Engineer: The site on our target, an FHA domain-containing protein from a Verrucomicrobiales bacterium, is mostly loops rich in serine and arginine. A binder has to offer those polar groups partners that can compete with water. We start from a helical minibinder of 93 residues.

Target: MFFLCIYKGKERMIEVERRQIIIGRPSSSLGHPDLNLQPDKNVSRRHARIFLKDGCYWIEDLGSRLGVLVNGLRVKDPRRVTFGDRILIGRTEVRMVSTELQK

Starting binder: SKKEAKKKQKELKKKLIEILKKHKGKLSEKELNRAYNIIDDLISDEFEEVVKAKGKEGKKLKEYAEKIIDALYRGDFKEALKLADKYYEILDN

Analyst: All the structures and binding effects we discuss are computed predictions, and none is a measurement.

Engineer: What does Ile17Ser/Lys30Asn do to the starting design's binding?

Analyst: It is predicted to impair binding. Originally, Ile17 in the binder's first helix rests against the target's Ser29, and Lys30 in the second lies against the target's Gly63. The variant cannot be placed reliably on the target. Shorter side chains may lose that packing, but neither swap can be blamed separately. We keep the starting design.

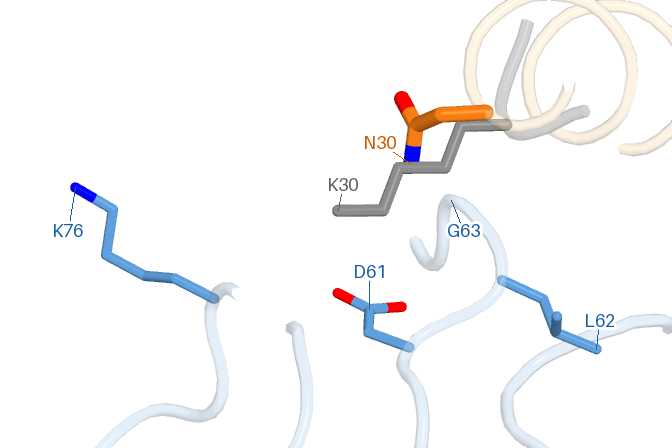
Lys30Asn near Asp61, Leu62, Gly63 and Lys76, with the old side chain gray, the new one orange and these target residues blue. In every panel, a dashed line is a polar contact in that particular model; the text follows the consensus of the predictions, so the two can differ.

Engineer: Is Ala84Gln a gain or a loss for binding, in your view?

Analyst: A predicted gain, making this the best design so far. Position 84, in the binder's fifth helix, has no lasting contact with the target as alanine or glutamine, so the contacts don't explain the improvement. Gln84 carries forward.

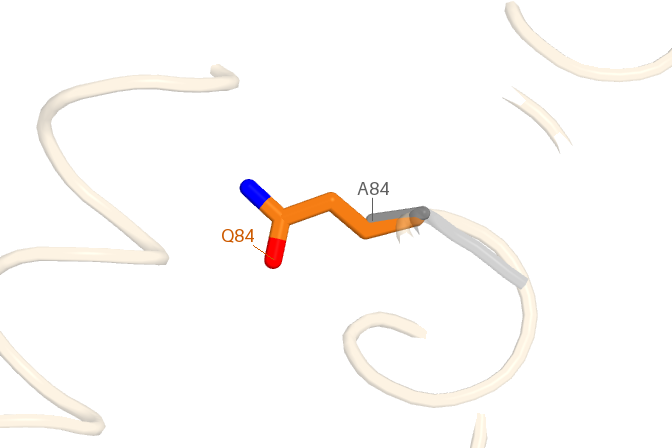
Ala84Gln, with no target residue near enough to be drawn.

Engineer: Would that design bind better or worse after Glu29Asp/Asp41Trp?

Analyst: Far worse, by prediction, so both swaps are dropped. In the binder's second helix, Glu29 sits near the target's similarly charged Glu60, while Asp41 forms a salt bridge with the target's Arg45. No dependable binding arrangement emerges afterward. Trading a charge partner for a bulky ring could be costly, though this pair doesn't isolate that effect.

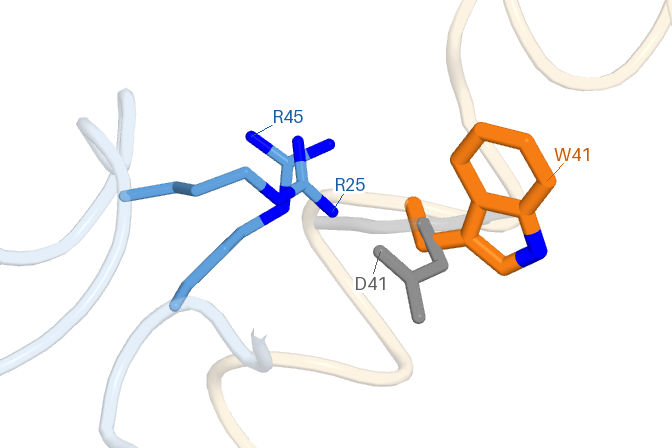
Asp41Trp laid onto the earlier design's pose, beside the target's Arg25 and Arg45.

Engineer: Does Lys13Asp make the best design so far a weaker binder?

Analyst: Yes, much weaker in the predictions. Lys13 reaches from the binder's first helix to hydrogen-bond with the target's Ser28, and with aspartate the binder's position becomes uncertain. Aspartate is shorter, oppositely charged and unable to donate that bond, any of which may matter. Lys13 stays.

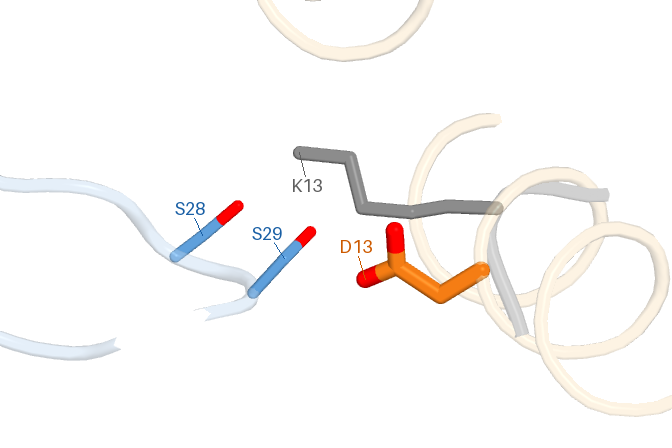
Lys13Asp overlaid on the earlier design's pose, with the target's Ser28 and Ser29.

Engineer: Does Lys30Gln/Asp92Pro reduce affinity for the target?

Analyst: Yes, it sharply reduces predicted affinity, and neither swap is kept. The binder's Lys30 touches the target's Gly63, and Asp92 in its fifth helix both packs and forms a salt bridge with the target's Arg65. The variant yields no trustworthy complex. Proline removes the charge and may distort the helix end, but the glutamine could contribute too.

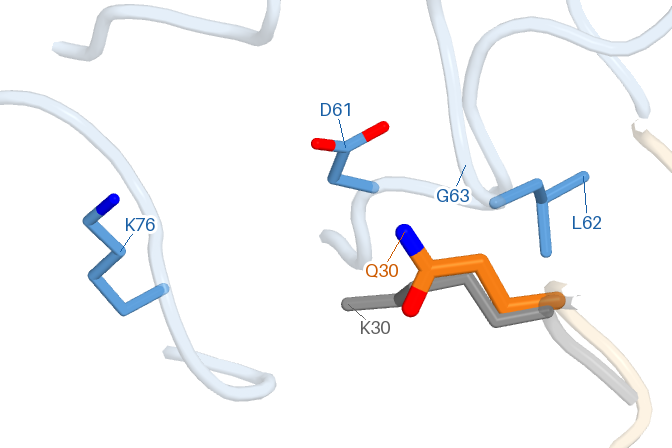
Lys30Gln superimposed on the earlier design's pose, near the target's Asp61, Leu62, Gly63 and Lys76.

Engineer: Explain what Tyr88Leu does to binding.

Analyst: It is expected to impair binding severely. Tyr88, in the binder's fifth helix, lies against the target's Arg65, whereas the leucine design has no clear placement. An aromatic ring offers arginine a flat, electron-rich face, which branched leucine presumably cannot replace. We keep the tyrosine.

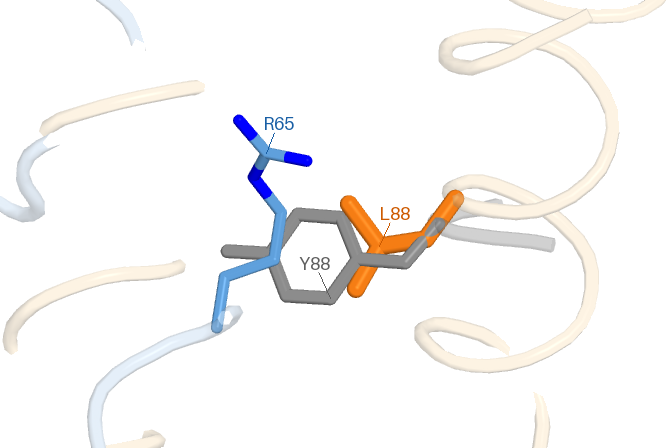
Tyr88Leu beside the target's Arg65.

Engineer: Is Tyr36Val a gain or a loss?

Analyst: A loss, as modelled. Tyr36 in the binder's second helix spans the target's Ser29 and Leu30, while valine touches only Leu30. The smaller side chain seems to cover too little of this loop, so Tyr36 remains.

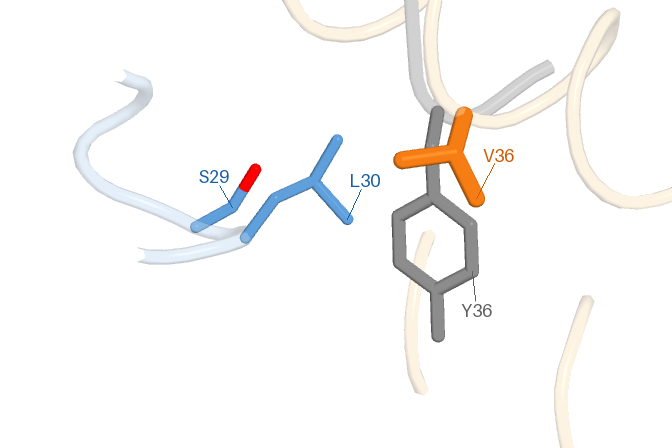
Tyr36Val with the target's Ser29 and Leu30.

Engineer: Would binding be better or worse after Asp40Tyr?

Analyst: Much worse, according to the predictions. Asp40, in the binder's second helix, hydrogen-bonds with the target's Ser27, Ser28 and Ser29 and rests against its Arg45. With tyrosine, no reliable fit appears. A compact carboxylate can accept bonds from several directions, and a large ring probably cannot serve this serine loop in the same way. Asp40 stays.

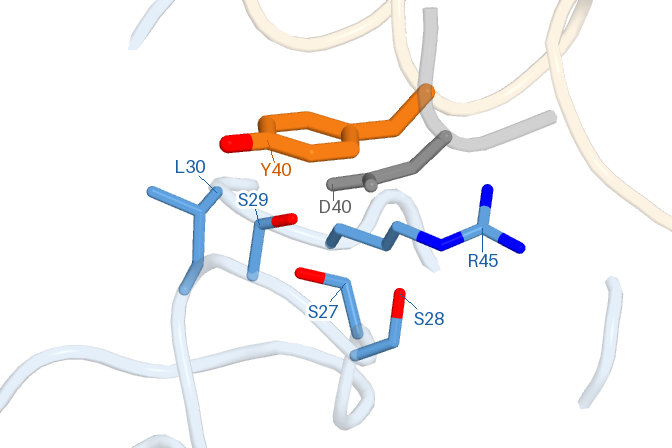
Asp40Tyr among the target's Ser27, Ser28, Ser29, Leu30 and Arg45.

Engineer: Does Arg34Ile make it a weaker binder?

Analyst: Yes, it is computed to be far weaker, so we retain Arg34. That residue in the binder's second helix lies against the target's Gly63, and the isoleucine design has no well-defined binding position. Glycine leaves the loop backbone accessible, and a long, flexible side chain may settle against it more easily than a short, branched one.

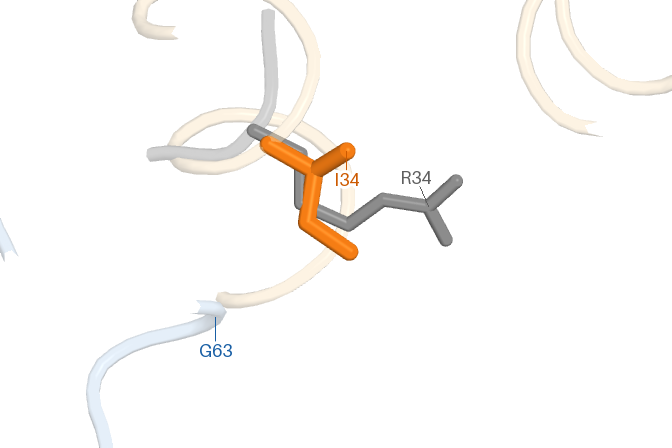
Arg34Ile next to the target's Gly63.

Engineer: Does Tyr88Asp reduce affinity?

Analyst: Yes, predicted affinity falls. Aspartate still touches the target's Arg65, as tyrosine does, and salt bridges appear elsewhere, from the binder's Asp41 and Glu49 to the target's Arg25 and Lys41 respectively. These apparently don't make up for the missing ring, and the swap is set aside.

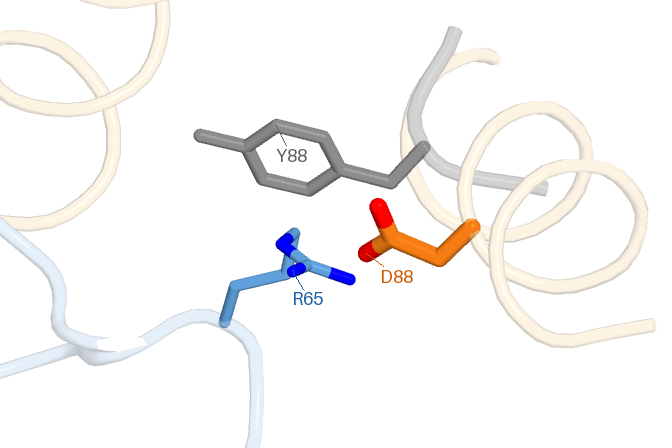
Tyr88Asp beside the target's Arg65.

Engineer: What does Asp92Asn do to binding?

Analyst: It enhances predicted binding, and Asn92 joins Gln84 in the best design so far. The salt bridge with the target's Arg65 gives way to hydrogen bonds with that arginine's side chain and backbone, while the packing remains. An amide can both donate and accept, which may suit this loop. Elsewhere, the binder's Glu29 is no longer close to the target's Glu60, possibly easing repulsion, and the binder's Asn33 loses its bond to the backbone of the target's Leu62.

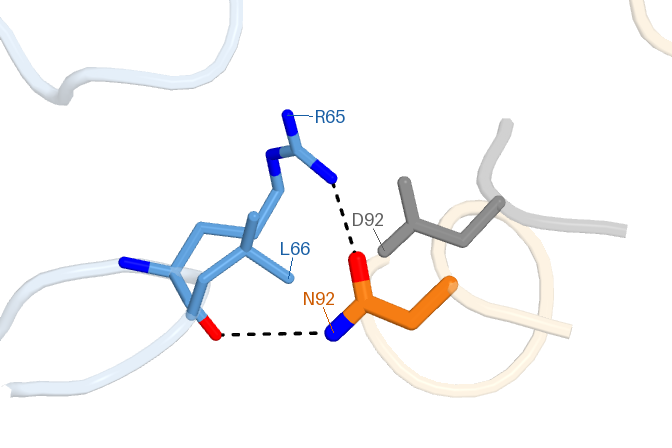
Asp92Asn with the target's Arg65 and Leu66.

Engineer: Would you call Tyr88Trp a gain or a loss?

Analyst: A predicted loss. Tryptophan keeps tyrosine's contact with the target's Arg65 and also reaches its Ser64, but the binder's Tyr36 comes away from the target's Ser29. The larger ring may shift how the binder sits, suggesting that size matters here as well as aromatic character. Tyr88 stays.

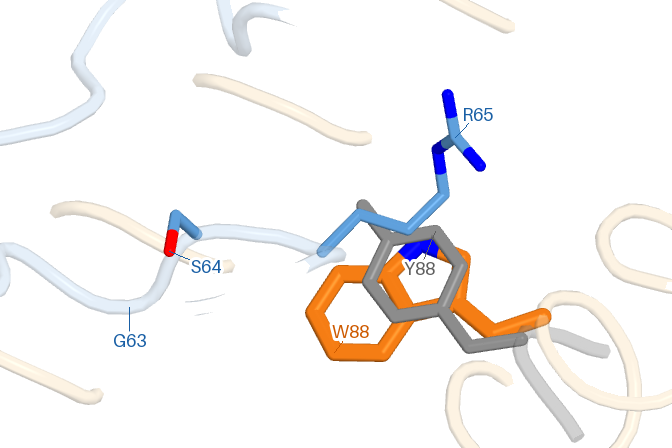
Tyr88Trp near the target's Gly63, Ser64 and Arg65.

Engineer: Would the binder do better or worse with Leu91Gln?

Analyst: Better, as computed, so Gln91 enters the best design so far. Both side chains lie against the target's Arg65 from the binder's fifth helix, and the binder's Asn92 now also touches the target's Leu66. Glutamine may preserve the packing while placing a more compatible polar group beside the arginine.

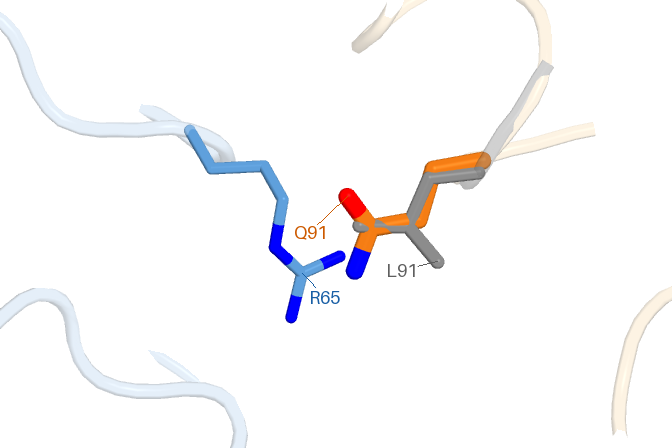
Leu91Gln beside the target's Arg65.

Engineer: Does Asp41Met weaken that design?

Analyst: Yes, it greatly weakens predicted binding and is not adopted here. The binder's Asp41 forms a salt bridge with the target's Arg45, which neutral methionine cannot do, and the variant has no convincing placement. Losing that charge pair is a plausible cause in this background.

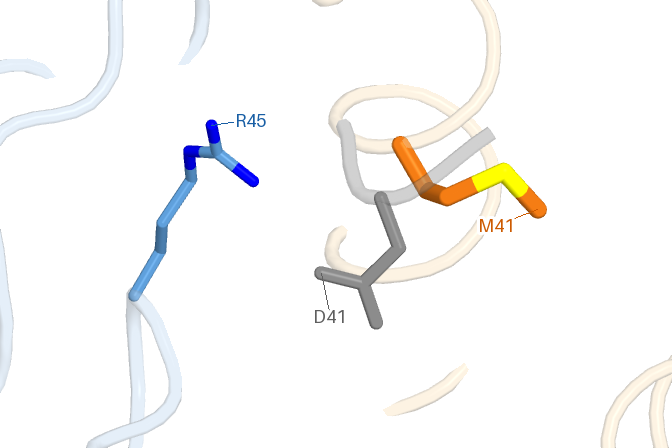
Asp41Met next to the target's Arg45.

Engineer: Does Asp41Met/Gln91Leu reduce affinity relative to the best design so far?

Analyst: Yes, it reduces expected affinity, so we leave the pair out. The binder's Met41 only grazes the target's Arg45, where aspartate makes a salt bridge, and Leu91 touches the target's Arg65 as glutamine does. The loss is smaller than with Asp41Met alone, a difference these contacts don't explain.

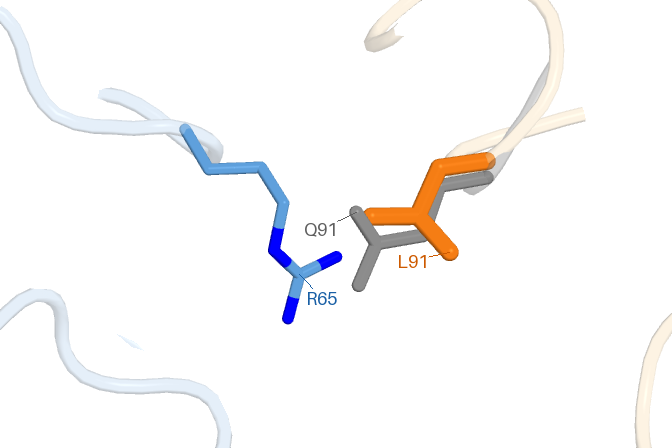
Gln91Leu beside the target's Arg65.

Engineer: Explain what Asp41Met/Ile43Phe does to binding.

Analyst: It enhances modelled binding, and both swaps enter the best design so far. The binder's Met41 again trades the salt bridge for a glancing contact with the target's Arg45. Position 43, also in the second helix, has no persistent target contact before or after. Elsewhere, the binder's Glu29 gains a salt bridge with the target's Arg49, and the binder's Asp40 gains hydrogen bonds to the target's Ser28 and the backbone of its Ser29. The binder's Ile17 and Asn92 lose their packing against the target's Ser29 and Leu66 respectively.

Since Asp41Met alone fares so poorly on the same design, Ile43Phe makes the difference, perhaps by adjusting how the helices fit together. Without a design carrying Ile43Phe alone, we can't tell whether methionine helps or is merely tolerated.

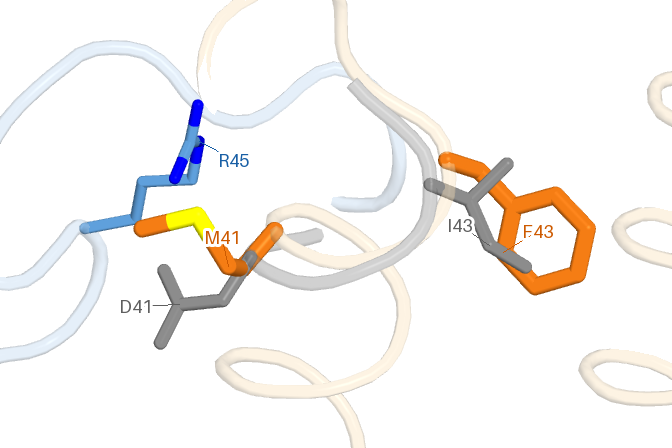
Asp41Met/Ile43Phe with the target's Arg45.

Engineer: Is Lys13Ser a gain or a loss?

Analyst: A loss in predicted binding, so Lys13 remains. Its hydrogen bond to the target's Ser28 disappears, and serine makes no lasting target contact, although the binder's Asp40 gains packing against the target's Ser27. Serine can donate a hydrogen bond but is probably too short here. Lack of reach would also fit the aspartate result.

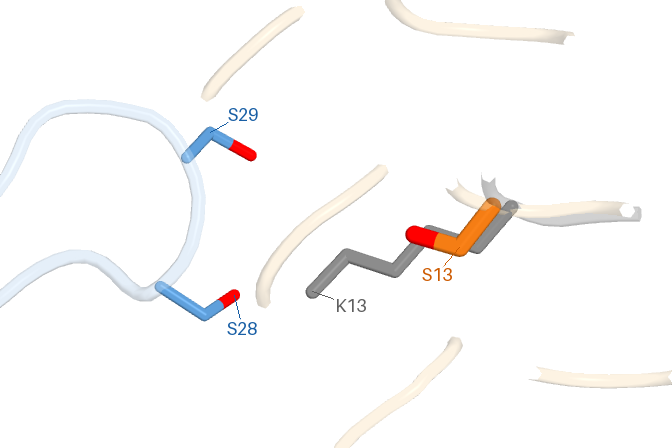
Lys13Ser near the target's Ser28 and Ser29.

Engineer: Which design is best overall?

Analyst: The one carrying Asp41Met/Ile43Phe/Ala84Gln/Leu91Gln/Asp92Asn. It is predicted to bind far better than the start, and its interface is modelled with confidence.

Final binder: SKKEAKKKQKELKKKLIEILKKHKGKLSEKELNRAYNIIDMLFSDEFEEVVKAKGKEGKKLKEYAEKIIDALYRGDFKEALKLQDKYYEIQNN

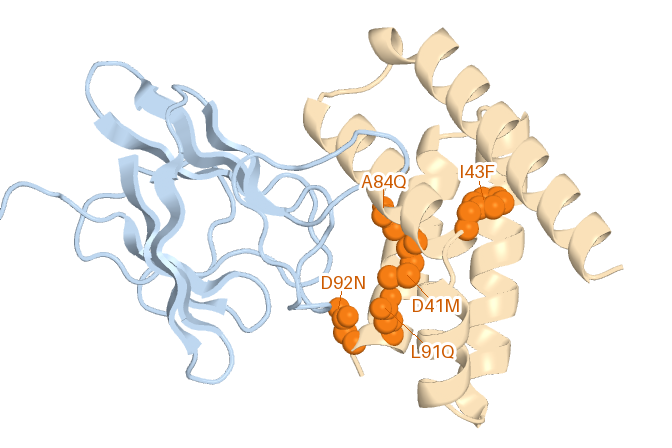
The whole final complex, with the target pale blue, the binder pale orange and side chains that differ from the start as orange spheres.

Engineer: What does this target want from a binder?

Analyst: At the target's loop from Ser27 to Leu30, the predictions favor a compact hydrogen-bond acceptor at binder position 40, a long donor at 13 and a broad ring at 36. At the target's Arg65, they favor tyrosine at binder position 88 over leucine, aspartate or tryptophan, with neutral amides at 91 and 92.

Along the second helix, the binder's long Lys30 and Arg34 lie against the target's Gly63, though only Arg34 has support from a single swap. The binder's Asn33 and Asn37 hydrogen-bond with the target's Arg46. Binder glutamates meet the target's positive charges: Glu29 pairs with Arg49, Glu46 with Arg25 and Arg45, and Glu49 with Lys41. These asparagine and glutamate roles rest on the modelled structure alone.

Away from direct contact, the predictions favor Gln84 in the binder, and Phe43 when position 41 is methionine. They argue against shortening the side chains at 13, 34 or 36, putting a bulky ring at 40, or giving up Asp41 without a compensating change.